# Nanobody mutations against a DUF4189 domain-containing protein

Target, from an Alphaproteobacteria bacterium: MIRITGFAAAAFLVSAATASADYGAIYFSQDTGAYGYSWNYRTQEAAEDAAYNECRRHRSRPRDCVMATWFRNACGALAVGDGNGWGASWGRTIREAERKALNTCRDYNNTGCRVEVSFCSDQ

Starting nanobody, numbered sequentially along the chain: EVQLQASGGGLVQAGGSLRLSCAASGSIRRFYSVAWYRQSPGKERELVAKSTYGRKYYADSVKGRFTISNDAAKNTVDLQMNSLKPEDTAVYYCNAVRPLSPGSDDDDEDVWGQGTQVTVSS

Predicted structure:
């Protein structure tokens, strides 16, 4: 009696699917409190440009839009306090990004820090 | 390859004003930190003013006289210098830092421009 137990090794094809990168950014104007943010962009530069342009298009016509944060396959947050003091950060979850943004806002000795916006790059 | 361009230097009488501009070959808005340094003959280069994530620092010797700001129309970060004194005579340098790697602390690009001479006569 012959048994051919062919172990069909389950050939799992590890296809290295090219993971698409999702970028996000936040720009903020302390003078006006305006901000812009972006998500679902394929490049850092496109995310930055989109967030910057959104900040600049605010009806207050801010002149001091600056990079607050950027992130890739992650989440970002902006915290704003009294007098438009602020902090921003990123993390692997919204909760982490929010906590870090609040801490950054407070580390600059601002009062009344609260999360103004938070989101992930793939939303 | 990013290059910085500092401009606006010149000769001015004491009490006068000058405005320096710093531009990047790509765009200055991609830099989260822009700083102005100066160096007089025989002295070390010193930080004059810095904007990091929009947060501003000034050396004590220039507080109240110098202002760092964005100029959105020119896409520059400027240094407005008022009430100039002979001791402000120096070569002024622009430095900027931008992020290069997503989510990383230490891959940022740190770029310097050529200096621009400011001479304040008494």
């Amino acid at each position: 009696m012959i048994r051919i137990t062919g172990f069909a090794a389950a050939a799992f094809l590890v296809s290295a699917a090219t993971a698409s990168a999702d970028y996000g950014a936040i720009y903020f104007s302390q003078d006006t409190g305006a901000y812009g943010y972006s998500w679902n962009y394929r490049t850092q530069e496109a995310a930055e440009d989109a967030a910057y342009n959104e900040c600049r298009r605010h009806r207050s016509r801010p002149r001091d839009c600056v990079m607050a944060t950027w992130f890739r396959n992650a989440c970002g947050a902006l915290a704003v306090g009294d007098g438009n003091g602020w902090g921003a950060s990123w993390g692997r979850t919204i909760r982490e990004a929010e906590r870090k943004a609040l801490n950054t806002c407070r580390d600059y000795n601002n009062t009344g820090c609260r999360v103004e916006v938070s989101f992930c790059s793939d939303q | 390859e990013v290059q910085l361009q500092a401009s606006g230097g010149g000769l001015v009488q004491a009490g006068g004003s000058l405005r320096l501009s710093c531009a990047a070959s790509g765009s200055i808005r991609r830099f989260y930190s822009v700083a102005w340094y100066r160096q007089s003959p025989g002295k070390e280069r010193e930080l004059v003013a810095k904007s990091t994530y929009g947060r501003k620092y000034y050396a004590d010797s220039v507080k109240g006289r110098f202002t760092i700001s964005n100029d959105a129309a020119k896409n520059t970060v400027d240094l407005q210098m008022n009430s100039l004194k002979p001791e402000d005579t120096a070569v002024y340098y622009c430095n900027a830092v931008r992020p290069l790697s997503p989510g990383s602390d230490d891959d940022d690009e740190d770029v310097w421009g050529q200096g621009t001479q400011v001479t304040v006569s008494s």

All structures and binding outcomes here are computed predictions, not measurements.

## Design 1

Can Arg29Leu/Ser101Lys be regarded as beneficial for engaging the target?

Prediction: No, it is detrimental. In the binder's CDR1, Arg29 forms a salt bridge with target Asp49, rests against Tyr52 and makes a backbone hydrogen bond to Tyr27. Ser101, in CDR3, only grazes target Trp70. The variant has no reliable pose. Leucine cannot pair with Asp49, but either mutation could be responsible.

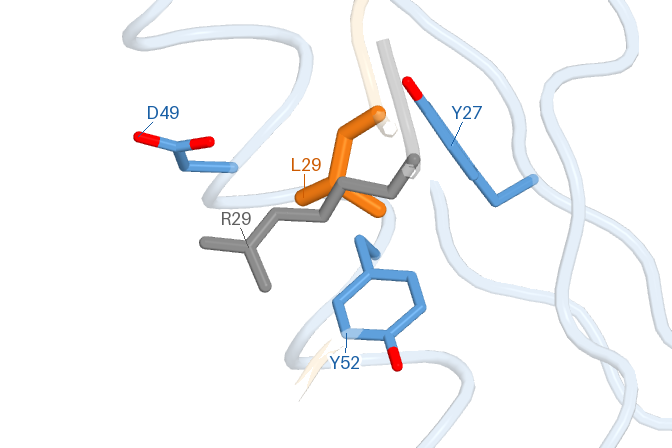
Arg29Leu near target Tyr27, Asp49 and Tyr52, with the old side chain gray, the new one orange and target residues blue. In every panel, a dashed line is a polar contact in that particular model; the text follows the consensus of the predictions, so the two can differ.

## Design 2

After the Arg55Ser mutation, does binding go down?

Prediction: Yes, steeply. Arg55, in CDR2, lies against target Trp86 and Tyr108 and hydrogen-bonds to the Trp86 backbone. Serine is probably too short to do either, and no dependable pose remains.

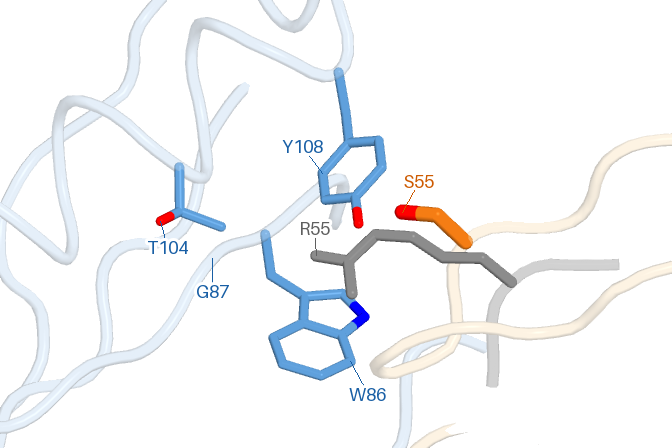
Arg55Ser near target Trp86 and Tyr108.

## Design 3

Compared with the running best, does Arg30Gln/Pro99Leu improve binding?

Prediction: No, binding declines sharply. Arg30, in CDR1, touches target Glu45 and forms salt bridges with Glu48 and Asp49, while CDR3's Pro99 sits against target Met67 and Trp70. Placement becomes uncertain, perhaps through lost charge, a looser loop, or both.

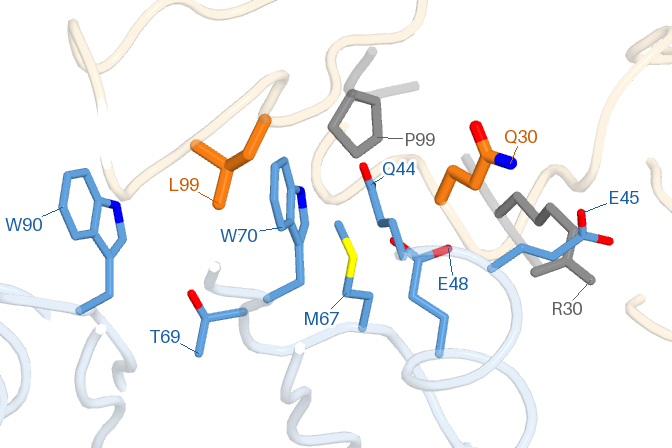
Arg30Gln/Pro99Leu near target Glu45, Glu48, Met67 and Trp70.

## Design 4

Is Arg30Asn/Arg55Leu beneficial for engaging the target?

Prediction: No, it is highly detrimental. Asparagine lacks a charge for the target's acidic helix, and leucine's side chain cannot hydrogen-bond to target Trp86. Either could explain the unresolved pose.

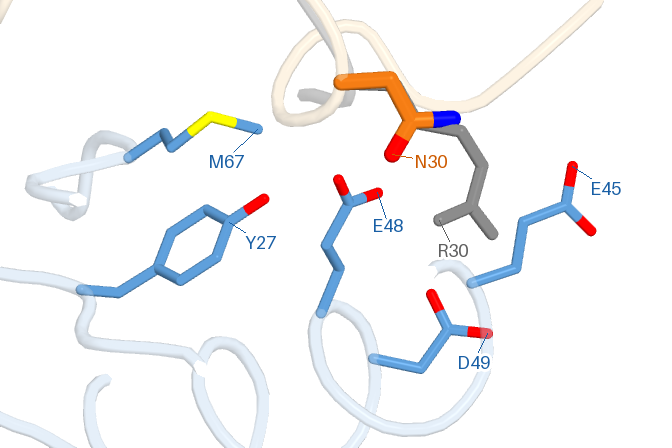
Arg30Asn, overlaid on the earlier pose, near target Glu45, Glu48 and Asp49.

## Design 5

Does binding fall after Tyr53Val?

Prediction: Yes, it falls a long way. Tyr53, in CDR2, contacts target Met67, Ala68 and Trp86. Valine yields no credible pose, possibly because it offers neither the ring's broad surface nor a polar group to compensate.

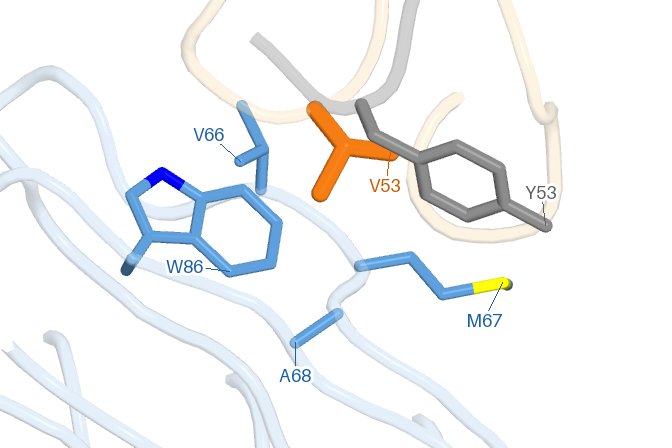
Tyr53Val, overlaid on the earlier pose, near target Met67, Ala68 and Trp86.

## Design 6

Does Arg55Phe bind better than the running best?

Prediction: No, much worse, with no settled pose. A ring could in principle lie against target Trp86 and Tyr108, so bulk alone seems insufficient. Like serine, phenylalanine lacks arginine's long, charged hydrogen-bond donor.

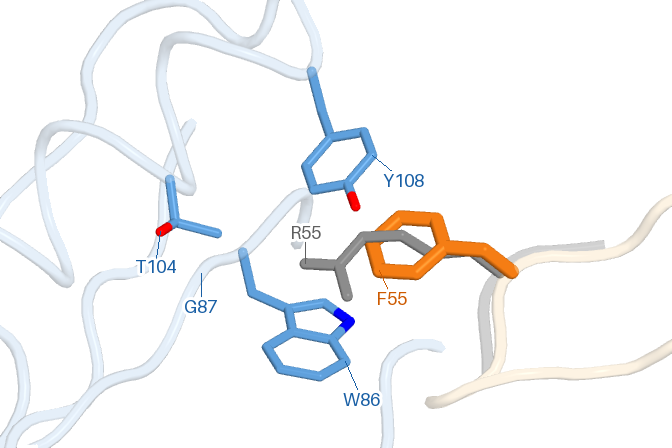
Arg55Phe near target Trp86 and Tyr108.

## Design 7

Can Arg29Ser/Ser101Val be considered beneficial?

Prediction: No, it is very harmful. The binder cannot be placed reliably. Serine probably covers little of target Tyr52 and falls short of Asp49, though valine near target Trp70 may share the blame.

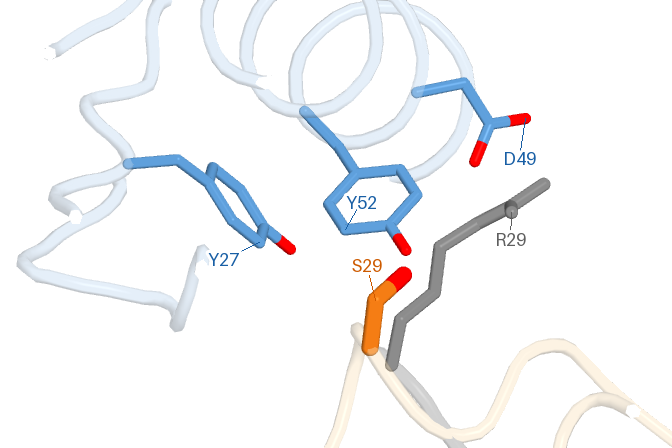
Arg29Ser near target Tyr27, Asp49 and Tyr52.

## Design 8

After Arg30Ser, does binding go down?

Prediction: Yes, drastically. This mutation alone leaves the pose undetermined, suggesting that the target's acidic Glu45, Glu48 and Asp49 need a long, positive partner.

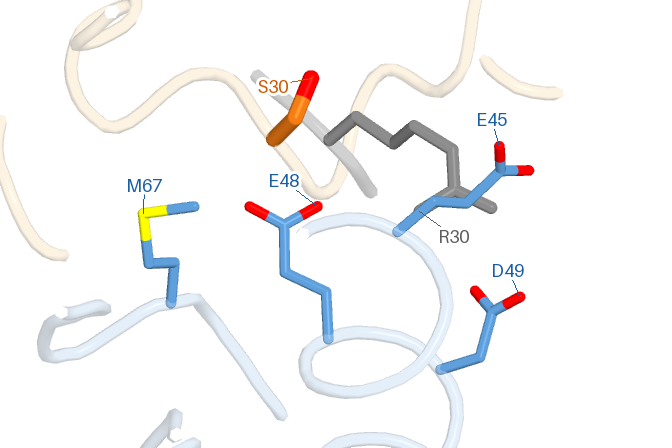
Arg30Ser near target Glu45, Glu48 and Asp49.

## Design 9

Compared with the running best, does Arg29Trp/Pro102Asp improve binding?

Prediction: Yes, binding improves, and this becomes the running best. Trp29 keeps the backbone bond to target Tyr27 and the contact with Tyr52, and replaces the Asp49 salt bridge with a hydrogen bond. Its indole offers both a flat face and an NH donor. In CDR3, Pro102 lies against target Trp70 and Arg72, whereas Asp102 only brushes Tyr23.

Elsewhere, binder Pro99 gains contact with target Gln44, Arg30 loses its bridge to target Glu48, and Tyr53 leaves target Trp86. This design alone cannot apportion the credit.

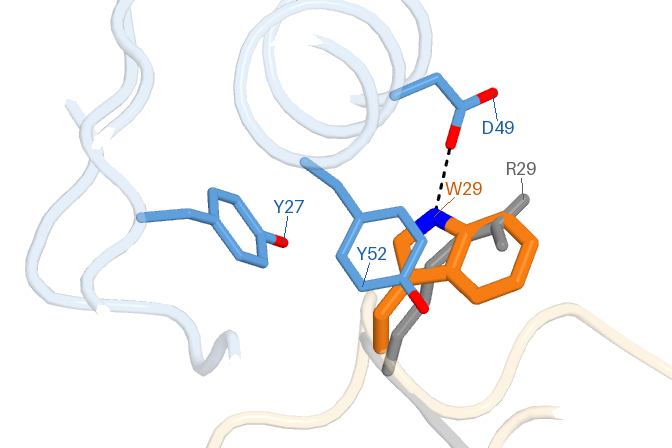
Arg29Trp near target Tyr27, Asp49 and Tyr52.

## Design 10

Is Trp29Tyr/Arg30Ser beneficial for engaging the target?

Prediction: No, it is strongly detrimental. Both binder residues that bond to target Asp49 change, and no trustworthy pose emerges. Arg30Ser is damaging alone in design 8, so tyrosine cannot be judged separately.

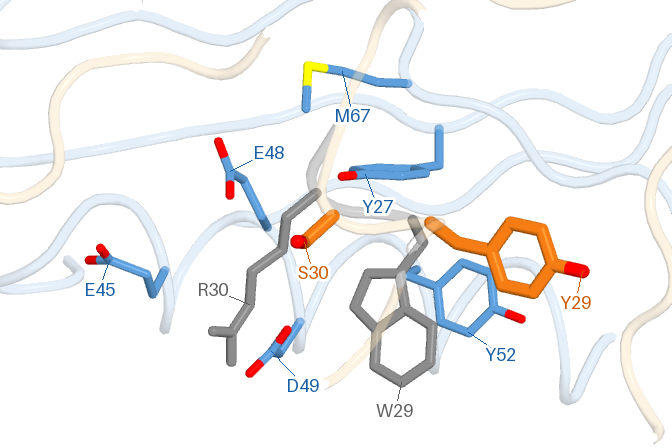
Trp29Tyr/Arg30Ser, overlaid on the earlier pose, near target Glu45, Asp49 and Tyr52.

## Design 11

Does binding drop after Asp106Pro?

Prediction: Yes, it drops. Neither residue at this CDR3 position touches the target consistently, and binder Arg98 even gains a salt bridge with target Glu45. The contacts do not explain the decline.

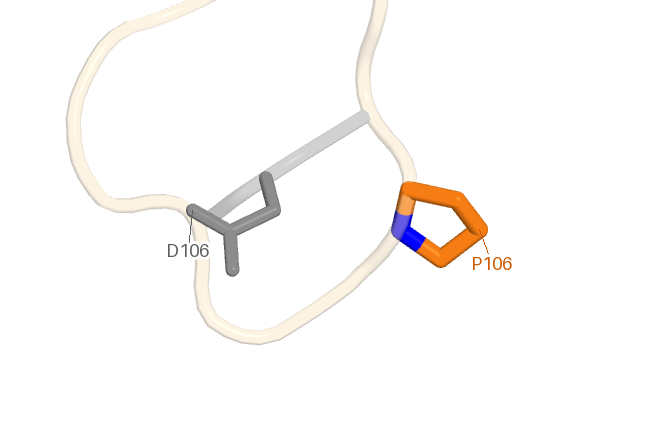
Asp106Pro, with the old binder overlaid on the new pose and no target residue close enough to draw.

## Design 12

Does Arg55Leu/Pro99Tyr improve on the running best?

Prediction: No, binding declines greatly, and the pose is uncertain. Leucine removes Arg55's hydrogen bonds to target Trp86 and, in the running best, Tyr108. Tyrosine may also crowd Pro99's place against target Gln44, Met67 and Trp70.

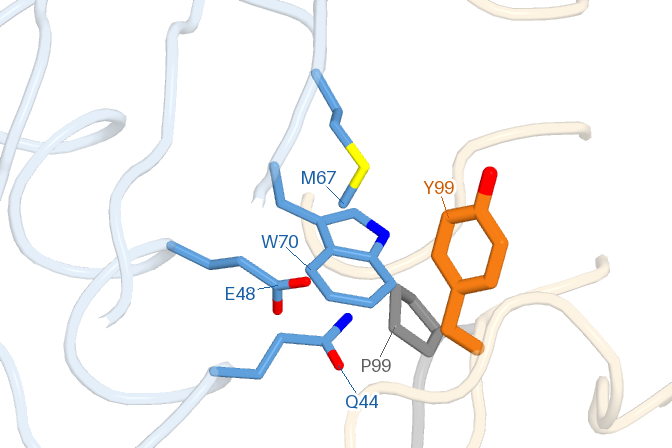
Pro99Tyr near target Gln44, Met67 and Trp70.

## Design 13

Can Arg30Ala/Asp102His be regarded as beneficial?

Prediction: No, it is severely detrimental, leaving no convincing pose. Alanine cannot keep the salt bridge to target Asp49, which fits the other Arg30 replacements. The effect of histidine near target Tyr23 is not isolated.

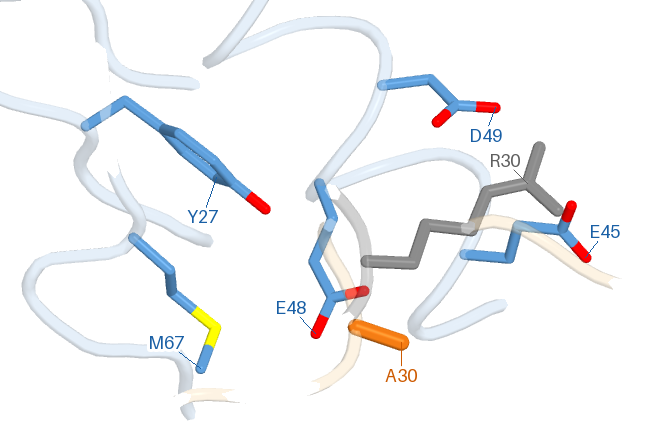
Arg30Ala near target Glu45, Glu48 and Asp49.

## Design 14

After Trp29Arg, does binding go down?

Prediction: Yes, steeply. This reversion leaves Pro102Asp as the only change from the start, and the binder finds no reliable placement. Asp102 alone therefore does not explain design 9. With it present, tryptophan's fit against target Tyr52 and Asp49 appears essential.

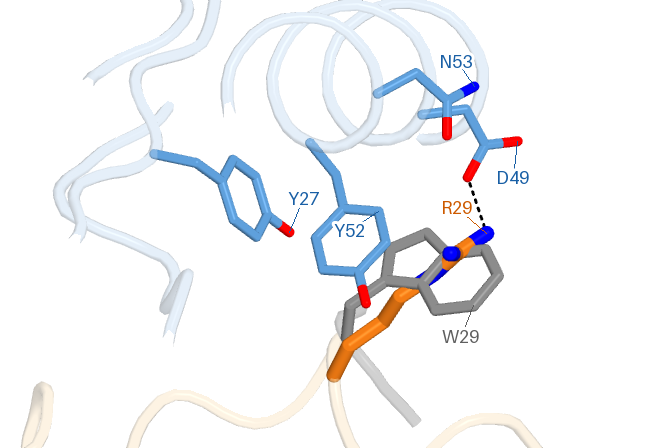
Trp29Arg near target Tyr27, Asp49 and Tyr52.

## Design 15

Compared with the running best, does Gly54Arg improve binding?

Prediction: No, binding is far poorer. Gly54, in CDR2, just skims target Val66. Arginine leaves the pose unresolved, perhaps because the loop needs glycine's flexibility or lacks room.

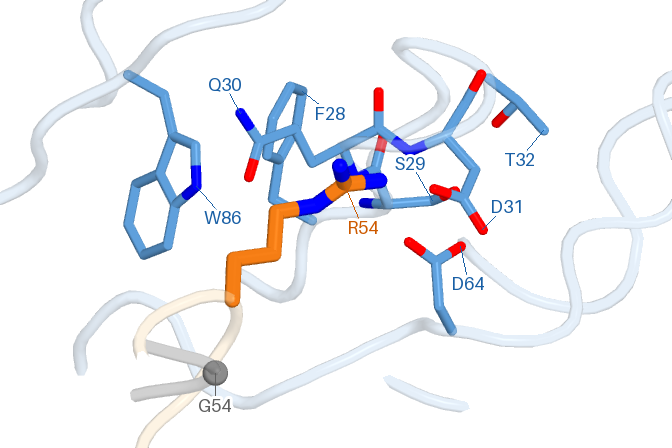
Gly54Arg, overlaid on the earlier pose, near target Gln30, Asp31, Asp64 and Trp86.

## Design 16

Is Gly103Lys beneficial for engaging the target?

Prediction: No, it is very detrimental. Gly103, in CDR3, lightly touches target Arg72. With lysine the binder shifts, and the new residue grazes target Arg92 instead. A positive charge may be unwelcome near these arginines.

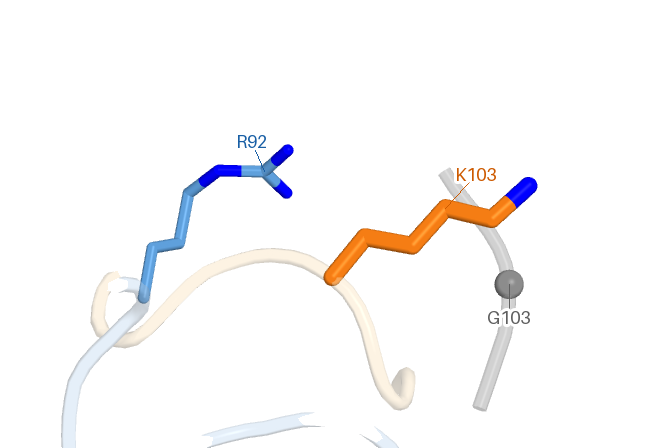
Gly103Lys near target Arg92, with the old binder overlaid on the new pose.

## Design 17

Does binding fall after Tyr53Ser?

Prediction: No, it rises instead, making this the running best. Tyr53 rests against target Met67 and Ala68, whereas Ser53 hydrogen-bonds to the Met67 backbone and restores contact with Trp86. A short side chain with a hydroxyl seems to suit this strand. Valine, tried on the starting design, cannot offer that bond.

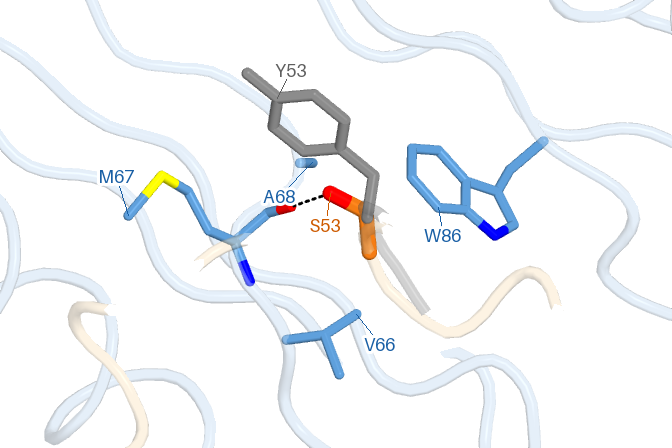
Tyr53Ser near target Met67, Ala68 and Trp86.

## Design 18

Does Leu100Phe/Ser104Ala bind better than the running best?

Prediction: No, much worse, with no dependable pose. In CDR3, Leu100 only brushes target Gln44, and Ser104 has no lasting target contact. Such sparse contacts do not explain the loss.

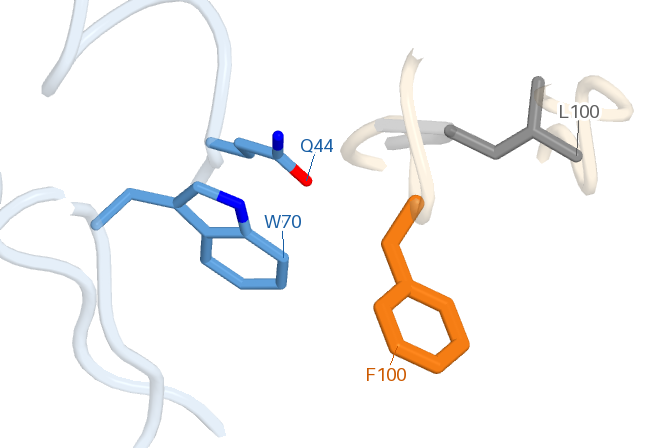
Leu100Phe near target Gln44 and Trp70.

## The overall best

Design 17, carrying Arg29Trp/Tyr53Ser/Pro102Asp, is predicted to bind far better than the start, with moderate confidence in its interface.

Final sequence: EVQLQASGGGLVQAGGSLRLSCAASGSIWRFYSVAWYRQSPGKERELVAKSTSGRKYYADSVKGRFTISNDAAKNTVDLQMNSLKPEDTAVYYCNAVRPLSDGSDDDDEDVWGQGTQVTVSS

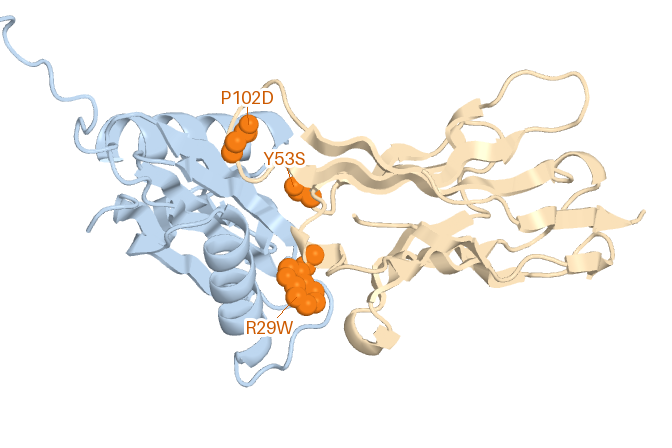
The final complex, with the target pale blue, the binder pale orange and side chains that differ from the start as orange spheres.

## What this target wants

In CDR1, the predictions favor tryptophan at binder position 29, lying against target Tyr27 and Tyr52 and hydrogen-bonding to Asp49. They also favor arginine at 30, bridging to target Asp49, while binder Tyr32 adds contact with target Met67.

In CDR2, they favor serine at 53 for the target's Met67 backbone, glycine at 54, and arginine at 55 for both contact and hydrogen bonds with target Trp86 and Tyr108.

In CDR3, Pro99 sits against target Gln44, Met67 and Trp70, though it is never mutated alone. Binder Ser101 and Asp102 make backbone hydrogen bonds to target Tyr23 and Arg72, respectively, with no clear side-chain preference established.

The predictions disfavor neutral replacements for binder Arg30 or Arg55, valine at 53, long positive side chains at 54 or 103, proline at 106, and Asp102 paired with Arg29.